# Designing a minibinder against a Bifidobacterium L,D-transpeptidase

The target was an L,D-transpeptidase from Bifidobacterium, possibly a single domain of the enzyme. The site lay along its beta strands, bordered by loops and part of a helix.

Target sequence: MYFGPITGRHAGTGEYQDWKSASSGTYPKLSSYSNLNLQIRLNDQVVLVRSGSKVIYAMTASTGKNSSTPKGDFTIGTRGKSFYDKTAKRGGNYWLQFKGDYRFQTVPTDSKGNYIESEAKQLGQAVTSGSVYLTVPDAQWLFEQLPANTPVHIA

Starting minibinder, 86 residues: MDERVDAPGLHFRVTEDGRIELIDKDGNPSSARDGVPEIVDPPNGRPLTPEELLNTIESFFDVSGYTPEQKEELAQALHEALERRR

Modelled complex:
Amino acid sequence: MYFGPITGRHAGTGEYQDWKSASSGTYPKLSSYSNLNLQIRLNDQVVLVRSGSKVIYAMTASTGKNSSTPKGDFTIGTRGKSFYDKTAKRGGNYWLQFKGDYRFQTVPTDSKGNYIESEAKQLGQAVTSGSVYLTVPDAQWLFEQLPANTPVHIA
Amino acid sequence: MDERVDAPGLHFRVTEDGRIELIDKDGNPSSARDGVPEIVDPPNGRPLTPEELLNTIESFFDVSGYTPEQKEELAQALHEALERRR
């Protein structure tokens, strides 16, 4: 369900999303659900957390420009609190690997761990190199609660 | 108790709370912001496999000089250290 554009709590609507805020308000307790899975809708720039086919949370995302985020079926692998890529000169926090070098993560950081505000403000647009950027609290919530091997579908 | 895992040119600490951190040969921590990730065992799921750990190590570190046996030994040692923390 869409809300009005008052708070930026409208994942998948194309409306502004504050990269420092939860996308859809109060986080569900993921340990209370079975059959957890992620659905990424590239055209909508949204990540849906589902239990079976039921959507239980929606998050504004940025995915790869030029169709660089791989489509298909994957699973959540390793995770970590932070990283920095010296070649790309970008890092991220609260990352979860889903394929090779592709991760769910916060909006990008510099080498000192500061969020790169000009890039963070683009959240909701397909502007990454393939990884999936989320708001800071959204990434942290997934990092803390999403089980390993959670299925991921990207289309 | 934290546990140390060593491989050629790479040294790790597996913490009691299930994190893998890079250290130098003398045991001093490396900053996560020196391009080195802090890898955390996932909550509420099955343990990470040696293969998943190796894939992660290969994505962050240059291990092209390792033999297949050295890669397998590192991945298995990290896996076992994490298992002792669960």
């Amino acid at each position: 369900m869409y809300f009005g554009p008052i708070t930026g709590r409208h994942a998948g609507t194309g409306e502004y999303q504050d990269w420092k805020s939860a996308s859809s308000g109060t986080y569900p307790k993921l340990s209370s659900y079975s059959n957890l899975n992620l659905q990424i809708r590239l055209n909508d720039q949204v990540v849906l957390v589902r239990s079976g086919s039921k959507v239980i949370y929606a998050m504004t995302a940025s995915t790869g420009k030029n169709s660089s985020t791989p489509k298909g079926d994957f699973t959540i692998g390793t995770r970590g609190k932070s990283f920095y890529d010296k070649t790309a000169k970008r890092g991220g926090n609260y990352w979860l690997q889903f394929k090779g070098d592709y991760r769910f993560q916060t909006v990008p950081t510099d080498s000192k761990g500061n969020y790169i505000e000009s890039e963070a403000k683009q959240l909701g647009q397909a502007v990454t190199s393939g990884s999936v950027y989320l708001t800071v609290p959204d990434a942290q919530w997934l990092f803390e609660q999403l089980p390993a091997n959670t299925p991921v579908h990207i289309a | 108790m934290d546990e140390r895992v060593d491989a050629p040119g790479l040294h790790f600490r597996v913490t009691e709370d299930g994190r893998i951190e890079l250290i130098d040969k003398d045991g001093n921590p490396s900053s996560a912001r020196d391009g080195v990730p802090e890898i955390v065992d996932p909550p509420n799921g099955r343990p990470l496999t040696p293969e998943e750990l190796l894939n992660t190590i290969e994505s962050f570190f240059d291990v092209s000089g390792y033999t297949p046996e050295q890669k397998e030994e590192l991945a298995q040692a990290l896996h076992e250290a994490l298992e002792r923390r669960r």

All structures and changes in binding described here were computed, and none was measured.

At the start, the binder's third strand and the loop after it ran alongside the target, pairing backbones through Glu38 (with target Lys81 and Ser82) and Val40 (with target Arg79). From the binder's first helix, Thr56 hydrogen-bonded to target Thr78 and Gln97, while Phe60 rested against target Phe83, Trp95 and Arg103. Each trial was made from, and compared with, the best design so far, called the template.

## The third strand and its surroundings

Trial 1 combined I39E, P43M and T56A, and was predicted to be harmful. Binder Ile39 had leaned on target Trp95, and Pro43 on target Arg79, Glu144 and Gln145. The variant could not be placed reliably, so its contacts were unknown. Putting a charge beside Trp95 and removing the hydrogen-bonding hydroxyl of binder Thr56 were both plausible costs.

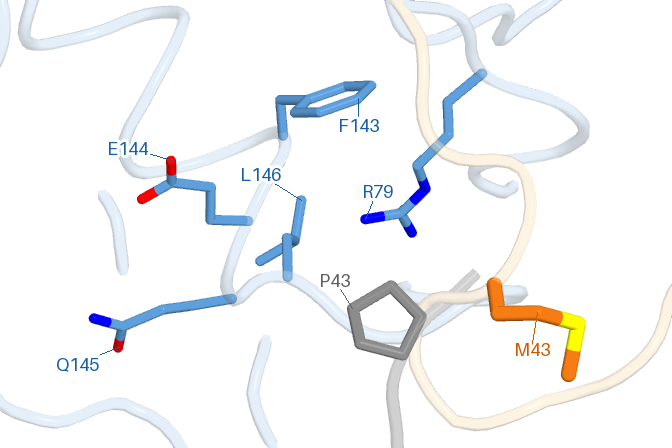
P43M overlaid on the template's pose, with the old side chain gray, the new one orange, and target Arg79 and Phe143 to Leu146 blue. Only one of the repeated predictions is pictured each time, with dashes for its possible hydrogen bonds; the text follows the consensus of the predictions, so the two can differ.

R33D, P37I and I39E, in trial 2, were also predicted to be harmful, with no dependable binding position. Binder Arg33 had lain against target Ser111 and Lys112, while Pro37 had only brushed the site. The recurrence of I39E suggested that a carboxylate suited the aromatic surface of target Trp95 poorly, though neither trial isolated it.

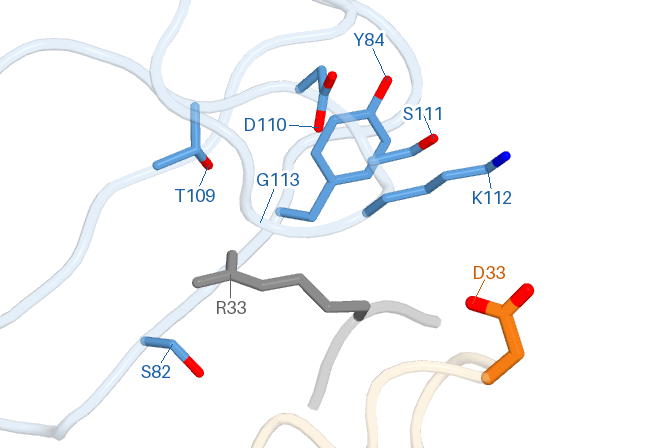
R33D overlaid on the template's pose, near target Ser82, Tyr84, Ser111 and Lys112.

Trial 3 paired P37E with E52K, a combination predicted to be harmful. Binder Pro37 had grazed target Ser82, Phe83 and Trp95, and the helix residue Glu52 had grazed target Thr78 and Asn149. These faint contacts explained little, and the variant's placement was uncertain, although charge near the aromatic rings may again have mattered.

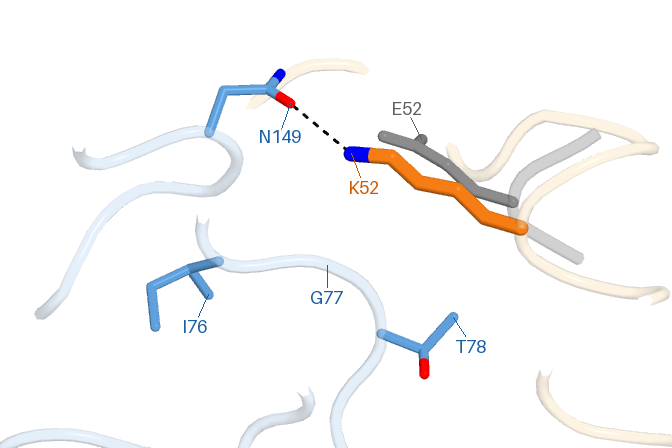
E52K with target Ile76, Gly77, Thr78 and Asn149.

In trial 4, A32D and P37I were predicted to be helpful, and both entered the template. Binder Ile37 now packed against target Trp95, and Asp32 lightly touched target Ser111, where alanine had made no lasting contact. Binder Glu38 gained a hydrogen bond to target Ser82, while Thr56 lost its bond to target Gln97. A branched hydrocarbon against an aromatic ring offered a likely explanation, but A32D may have contributed.

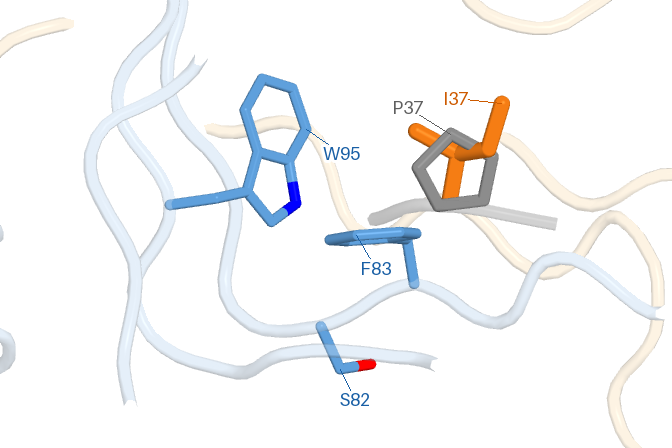
P37I with target Ser82, Phe83 and Trp95.

## The strand pairing and the helix face

The substitutions of trial 5, E38D and E52F, were predicted to be harmful and left the binder's position unresolved. Besides pairing backbones, binder Glu38 had packed against target Lys81 and hydrogen-bonded to Ser82. Aspartate keeps the charge but is shorter and less suited to strands, which may have disturbed this arrangement. Phenylalanine also added bulk where binder Glu52 had only skimmed target Thr78.

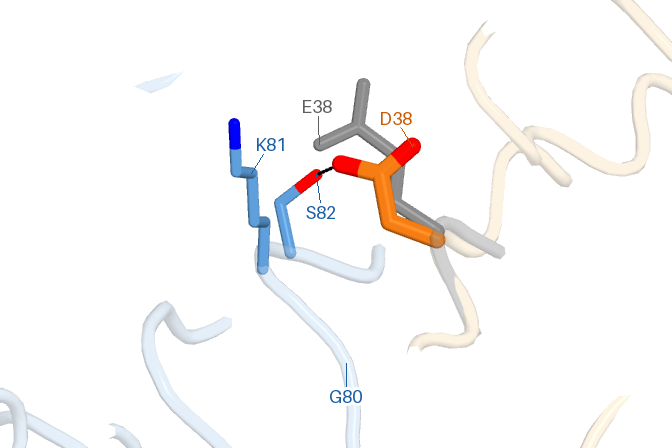
E38D with target Gly80, Lys81 and Ser82.

D32N and T56Y followed in trial 6 and were predicted to be very harmful. Binder Asp32 had been marginal to the interface, whereas Thr56 had bonded to target Thr78 and sat against Trp95. No reliable complex emerged, but a tyrosine ring was probably too large to reproduce threonine's fit.

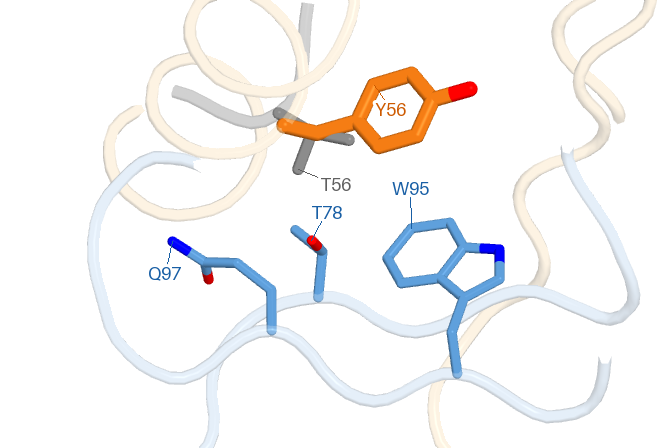
T56Y with target Thr78, Trp95 and Gln97.

Trial 7 introduced I37H, P43D and S59V, together predicted to be strongly harmful. Binder Ser59 had rested on target Asp101 and hydrogen-bonded to Arg103, and valine has no hydroxyl to offer such polar neighbours. The other substitutions put polar groups where binder Ile37 had met target Trp95 and Pro43 had met target Arg79 and Gln145. The variant had no trustworthy placement, and any of the three could have been responsible.

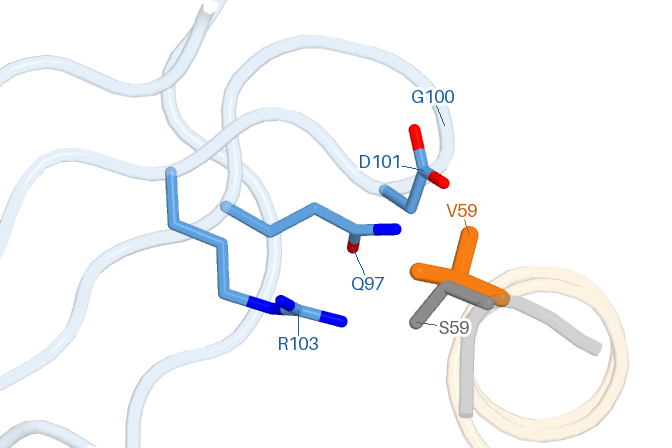
S59V overlaid on the template's pose, with target Gln97, Gly100, Asp101 and Arg103.

## The strand ends and flanking loops

V36I, alone in trial 8, was predicted to be harmless, leaving binding essentially unchanged, and was not kept. Both side chains only brushed target Ser82, Phe83 and Tyr84, so the extra carbon apparently found nothing to fill.

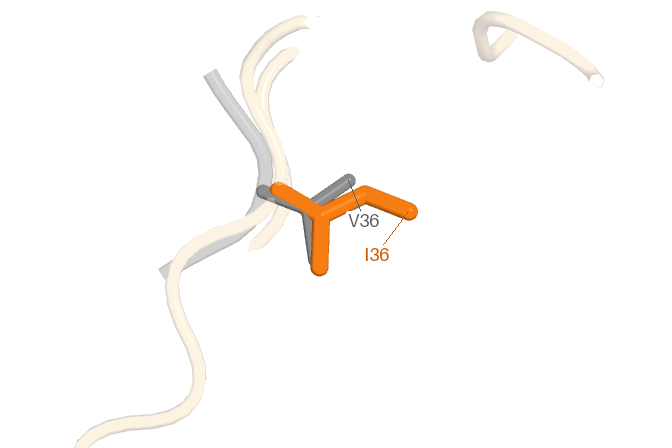
V36I, with no target residue near enough to draw.

For R33M and R46L in trial 9, the prediction was neutral. Binder Arg33 had by then been hydrogen-bonding to target Ser82. Methionine instead lay against target Tyr84, Ser111 and Lys112 and paired its backbone with Ser111, while binder Leu46 lost arginine's faint touch on target Asn149. Gains and losses may have cancelled, and the template kept both arginines.

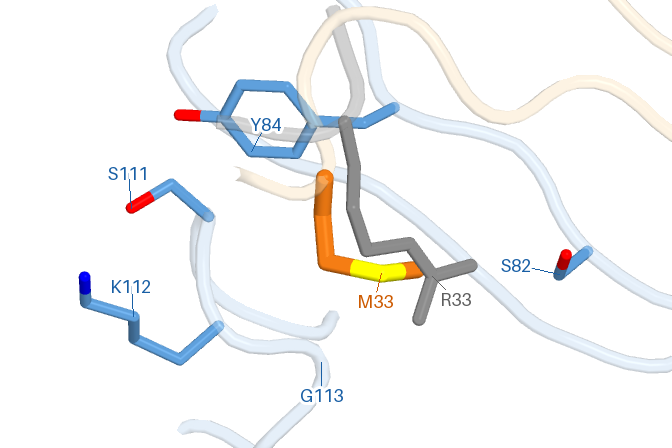
R33M with target Ser82, Tyr84, Ser111, Lys112 and Gly113.

Trial 10 brought S31D, I39P and V40A, which were predicted to be helpful and were carried forward. Binder Ala40 kept valine's backbone bond to target Arg79 and its packing against Arg79 and Phe143, and also met Gly80. Binder Pro39 touched target Trp95 more lightly than isoleucine had, and position 31 still made no lasting contact. Elsewhere, binder Glu38 settled against target Ser82, and Glu52 against target Thr78. The smaller side chains may have let the two backbones sit closer.

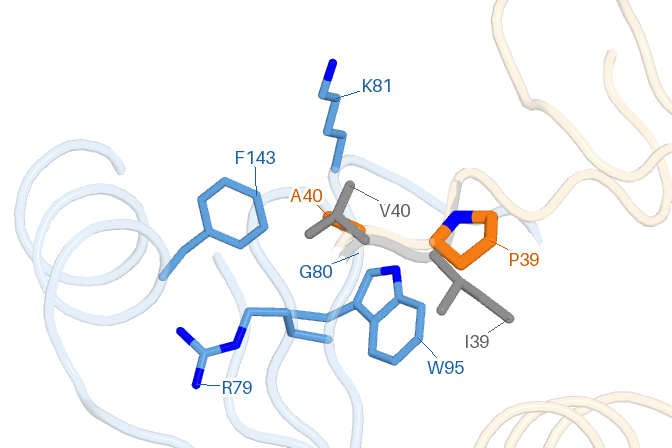
V40A and I39P with target Arg79, Gly80, Lys81, Trp95 and Phe143.

With D34G and N44D, trial 11 was predicted to be very helpful and supplied the next template. Binder Asp34 had only skimmed target Tyr84, Asp85 and Lys86, whereas Gly34 formed a backbone-to-backbone hydrogen bond with Lys86. Binder Ile37 gained packing against target Phe83, although Glu38 eased off target Ser82 and Ser59 lost a hydrogen bond to target Arg103. Glycine's flexibility may have let the loop extend the pairing. Position 44 made no stable contact in either form, but its contribution could not be separated.

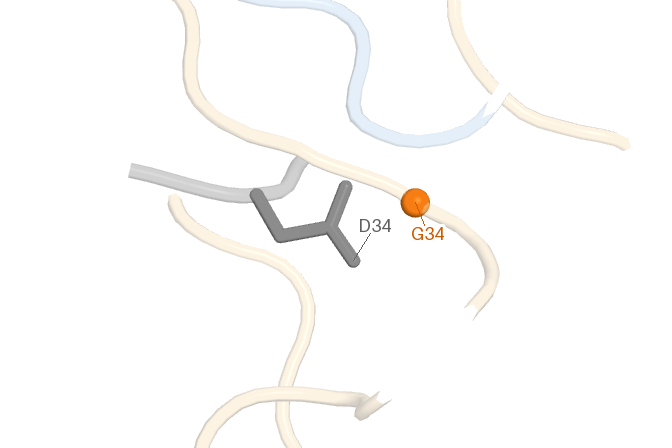
D34G with the earlier binder overlaid on the new pose, and no target residue near enough to draw.

## The binder's second strand

The single substitution L22A in trial 12 was predicted to be helpful and joined the template. Neither leucine nor alanine had a lasting contact with the target. Binder Pro43 gained packing against target Leu146, while Ala40 lost its packing against target Arg79 and Gly80. The contacts did not explain the gain, though an adjustment within the binder's fold was possible.

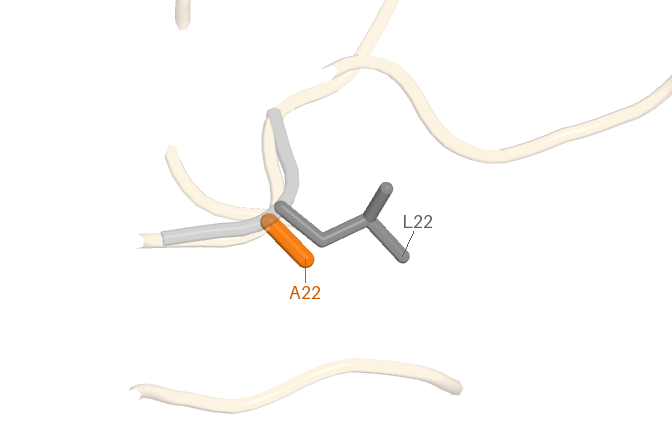
L22A, with no target residue near enough to draw.

## The aromatic patch and the strand beside it

Trial 13 combined L48Y, S59G and F60I, and was predicted to be very harmful. Binder Ile60 reached only target Phe83, where phenylalanine had also covered Trp95 and Arg103. Binder Gly59 lost serine's packing against target Asp101 and its backbone hydrogen bond with Arg103. Binder Tyr48 stayed on target Thr78 and added a bond to the Arg79 backbone. That bond and gains elsewhere apparently could not offset the poorer fit of the helix, which glycine may also have destabilized.

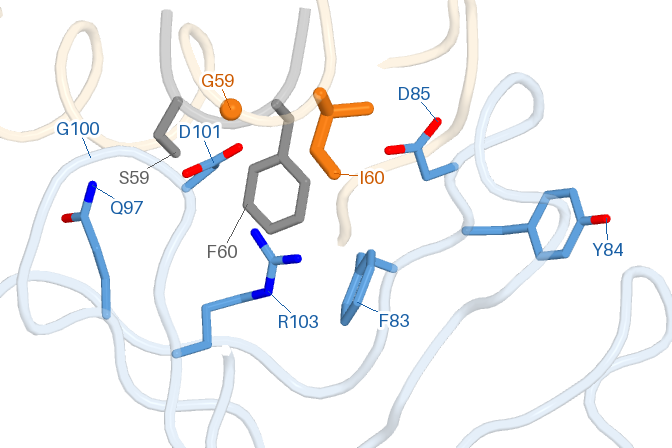
F60I and S59G with target residues including Phe83, Asp85, Asp101 and Arg103.

In trial 14, E38L with A40E was predicted to be severely harmful, and no clear binding position remained. Both positions had paired with the target's backbone. Leucine removed a negative charge beside target Lys81, and glutamate put a long, charged side chain where alanine had met target Phe143. Either could have disrupted the pairing.

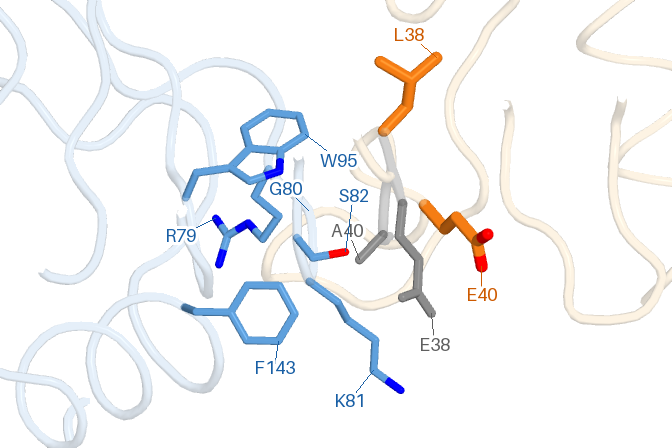
E38L and A40E overlaid on the template's pose, with target Arg79 to Ser82, Trp95 and Phe143.

E38W and S59N made up trial 15, likewise predicted to be very harmful. Tryptophan replaced the acid beside target Lys81 with a bulky ring, and asparagine needed more room than serine beside target Asp101 and Arg103. Crowding was plausible at either spot, but the variant could not be positioned well enough to tell.

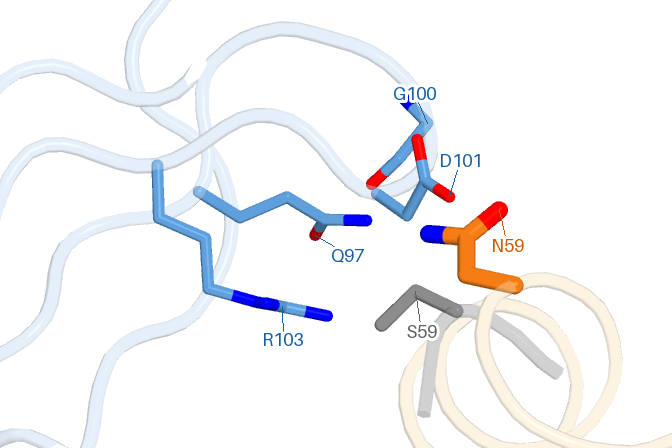
S59N overlaid on the template's pose, with target Gln97, Gly100, Asp101 and Arg103.

## The interface as a whole

The best design was the template from trial 12, carrying L22A, S31D, A32D, D34G, P37I, I39P, V40A and N44D. It was predicted to bind far better than the start, with a confidently modelled interface.

Final sequence: MDERVDAPGLHFRVTEDGRIEAIDKDGNPSDDRGGVIEPADPPDGRPLTPEELLNTIESFFDVSGYTPEQKEELAQALHEALERRR

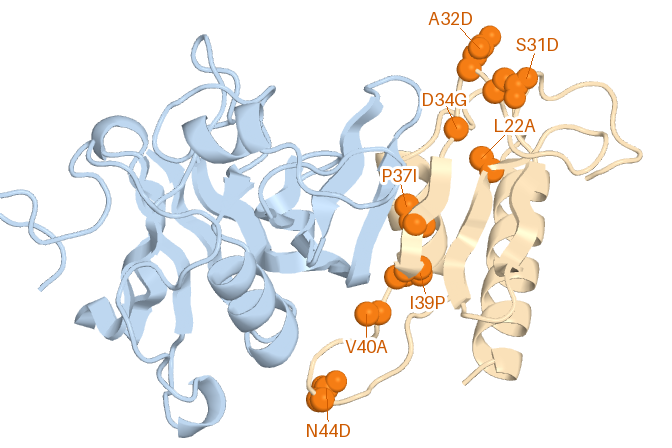
The whole final complex, with the target pale blue, the binder pale orange, and side chains that differ from the start as orange spheres.

The predictions favored a binder whose backbone followed the target's, with positions 34, 36, 38 and 40 pairing along target Arg79 to Lys86. The preferred residues were a flexible glycine at 34, a hydrophobic isoleucine at 37 against target Phe83, glutamate at 38 beside target Lys81, and a small alanine at 40 against target Phe143. Binder Pro43 covered target Arg79 and Glu144 to Leu146.

On the binder's helix, the predictions favored small hydroxyl-bearing residues, Thr56 by target Thr78 and Ser59 by target Asp101, and an aromatic Phe60 spanning target Phe83, Trp95 and Arg103. They disfavored combinations that put glutamate at binder positions 37, 39 or 40, or replaced Glu38, Pro43, Glu52, Thr56, Ser59 or Phe60. Most substitutions were tried in groups, so these preferences for individual positions remained inferences.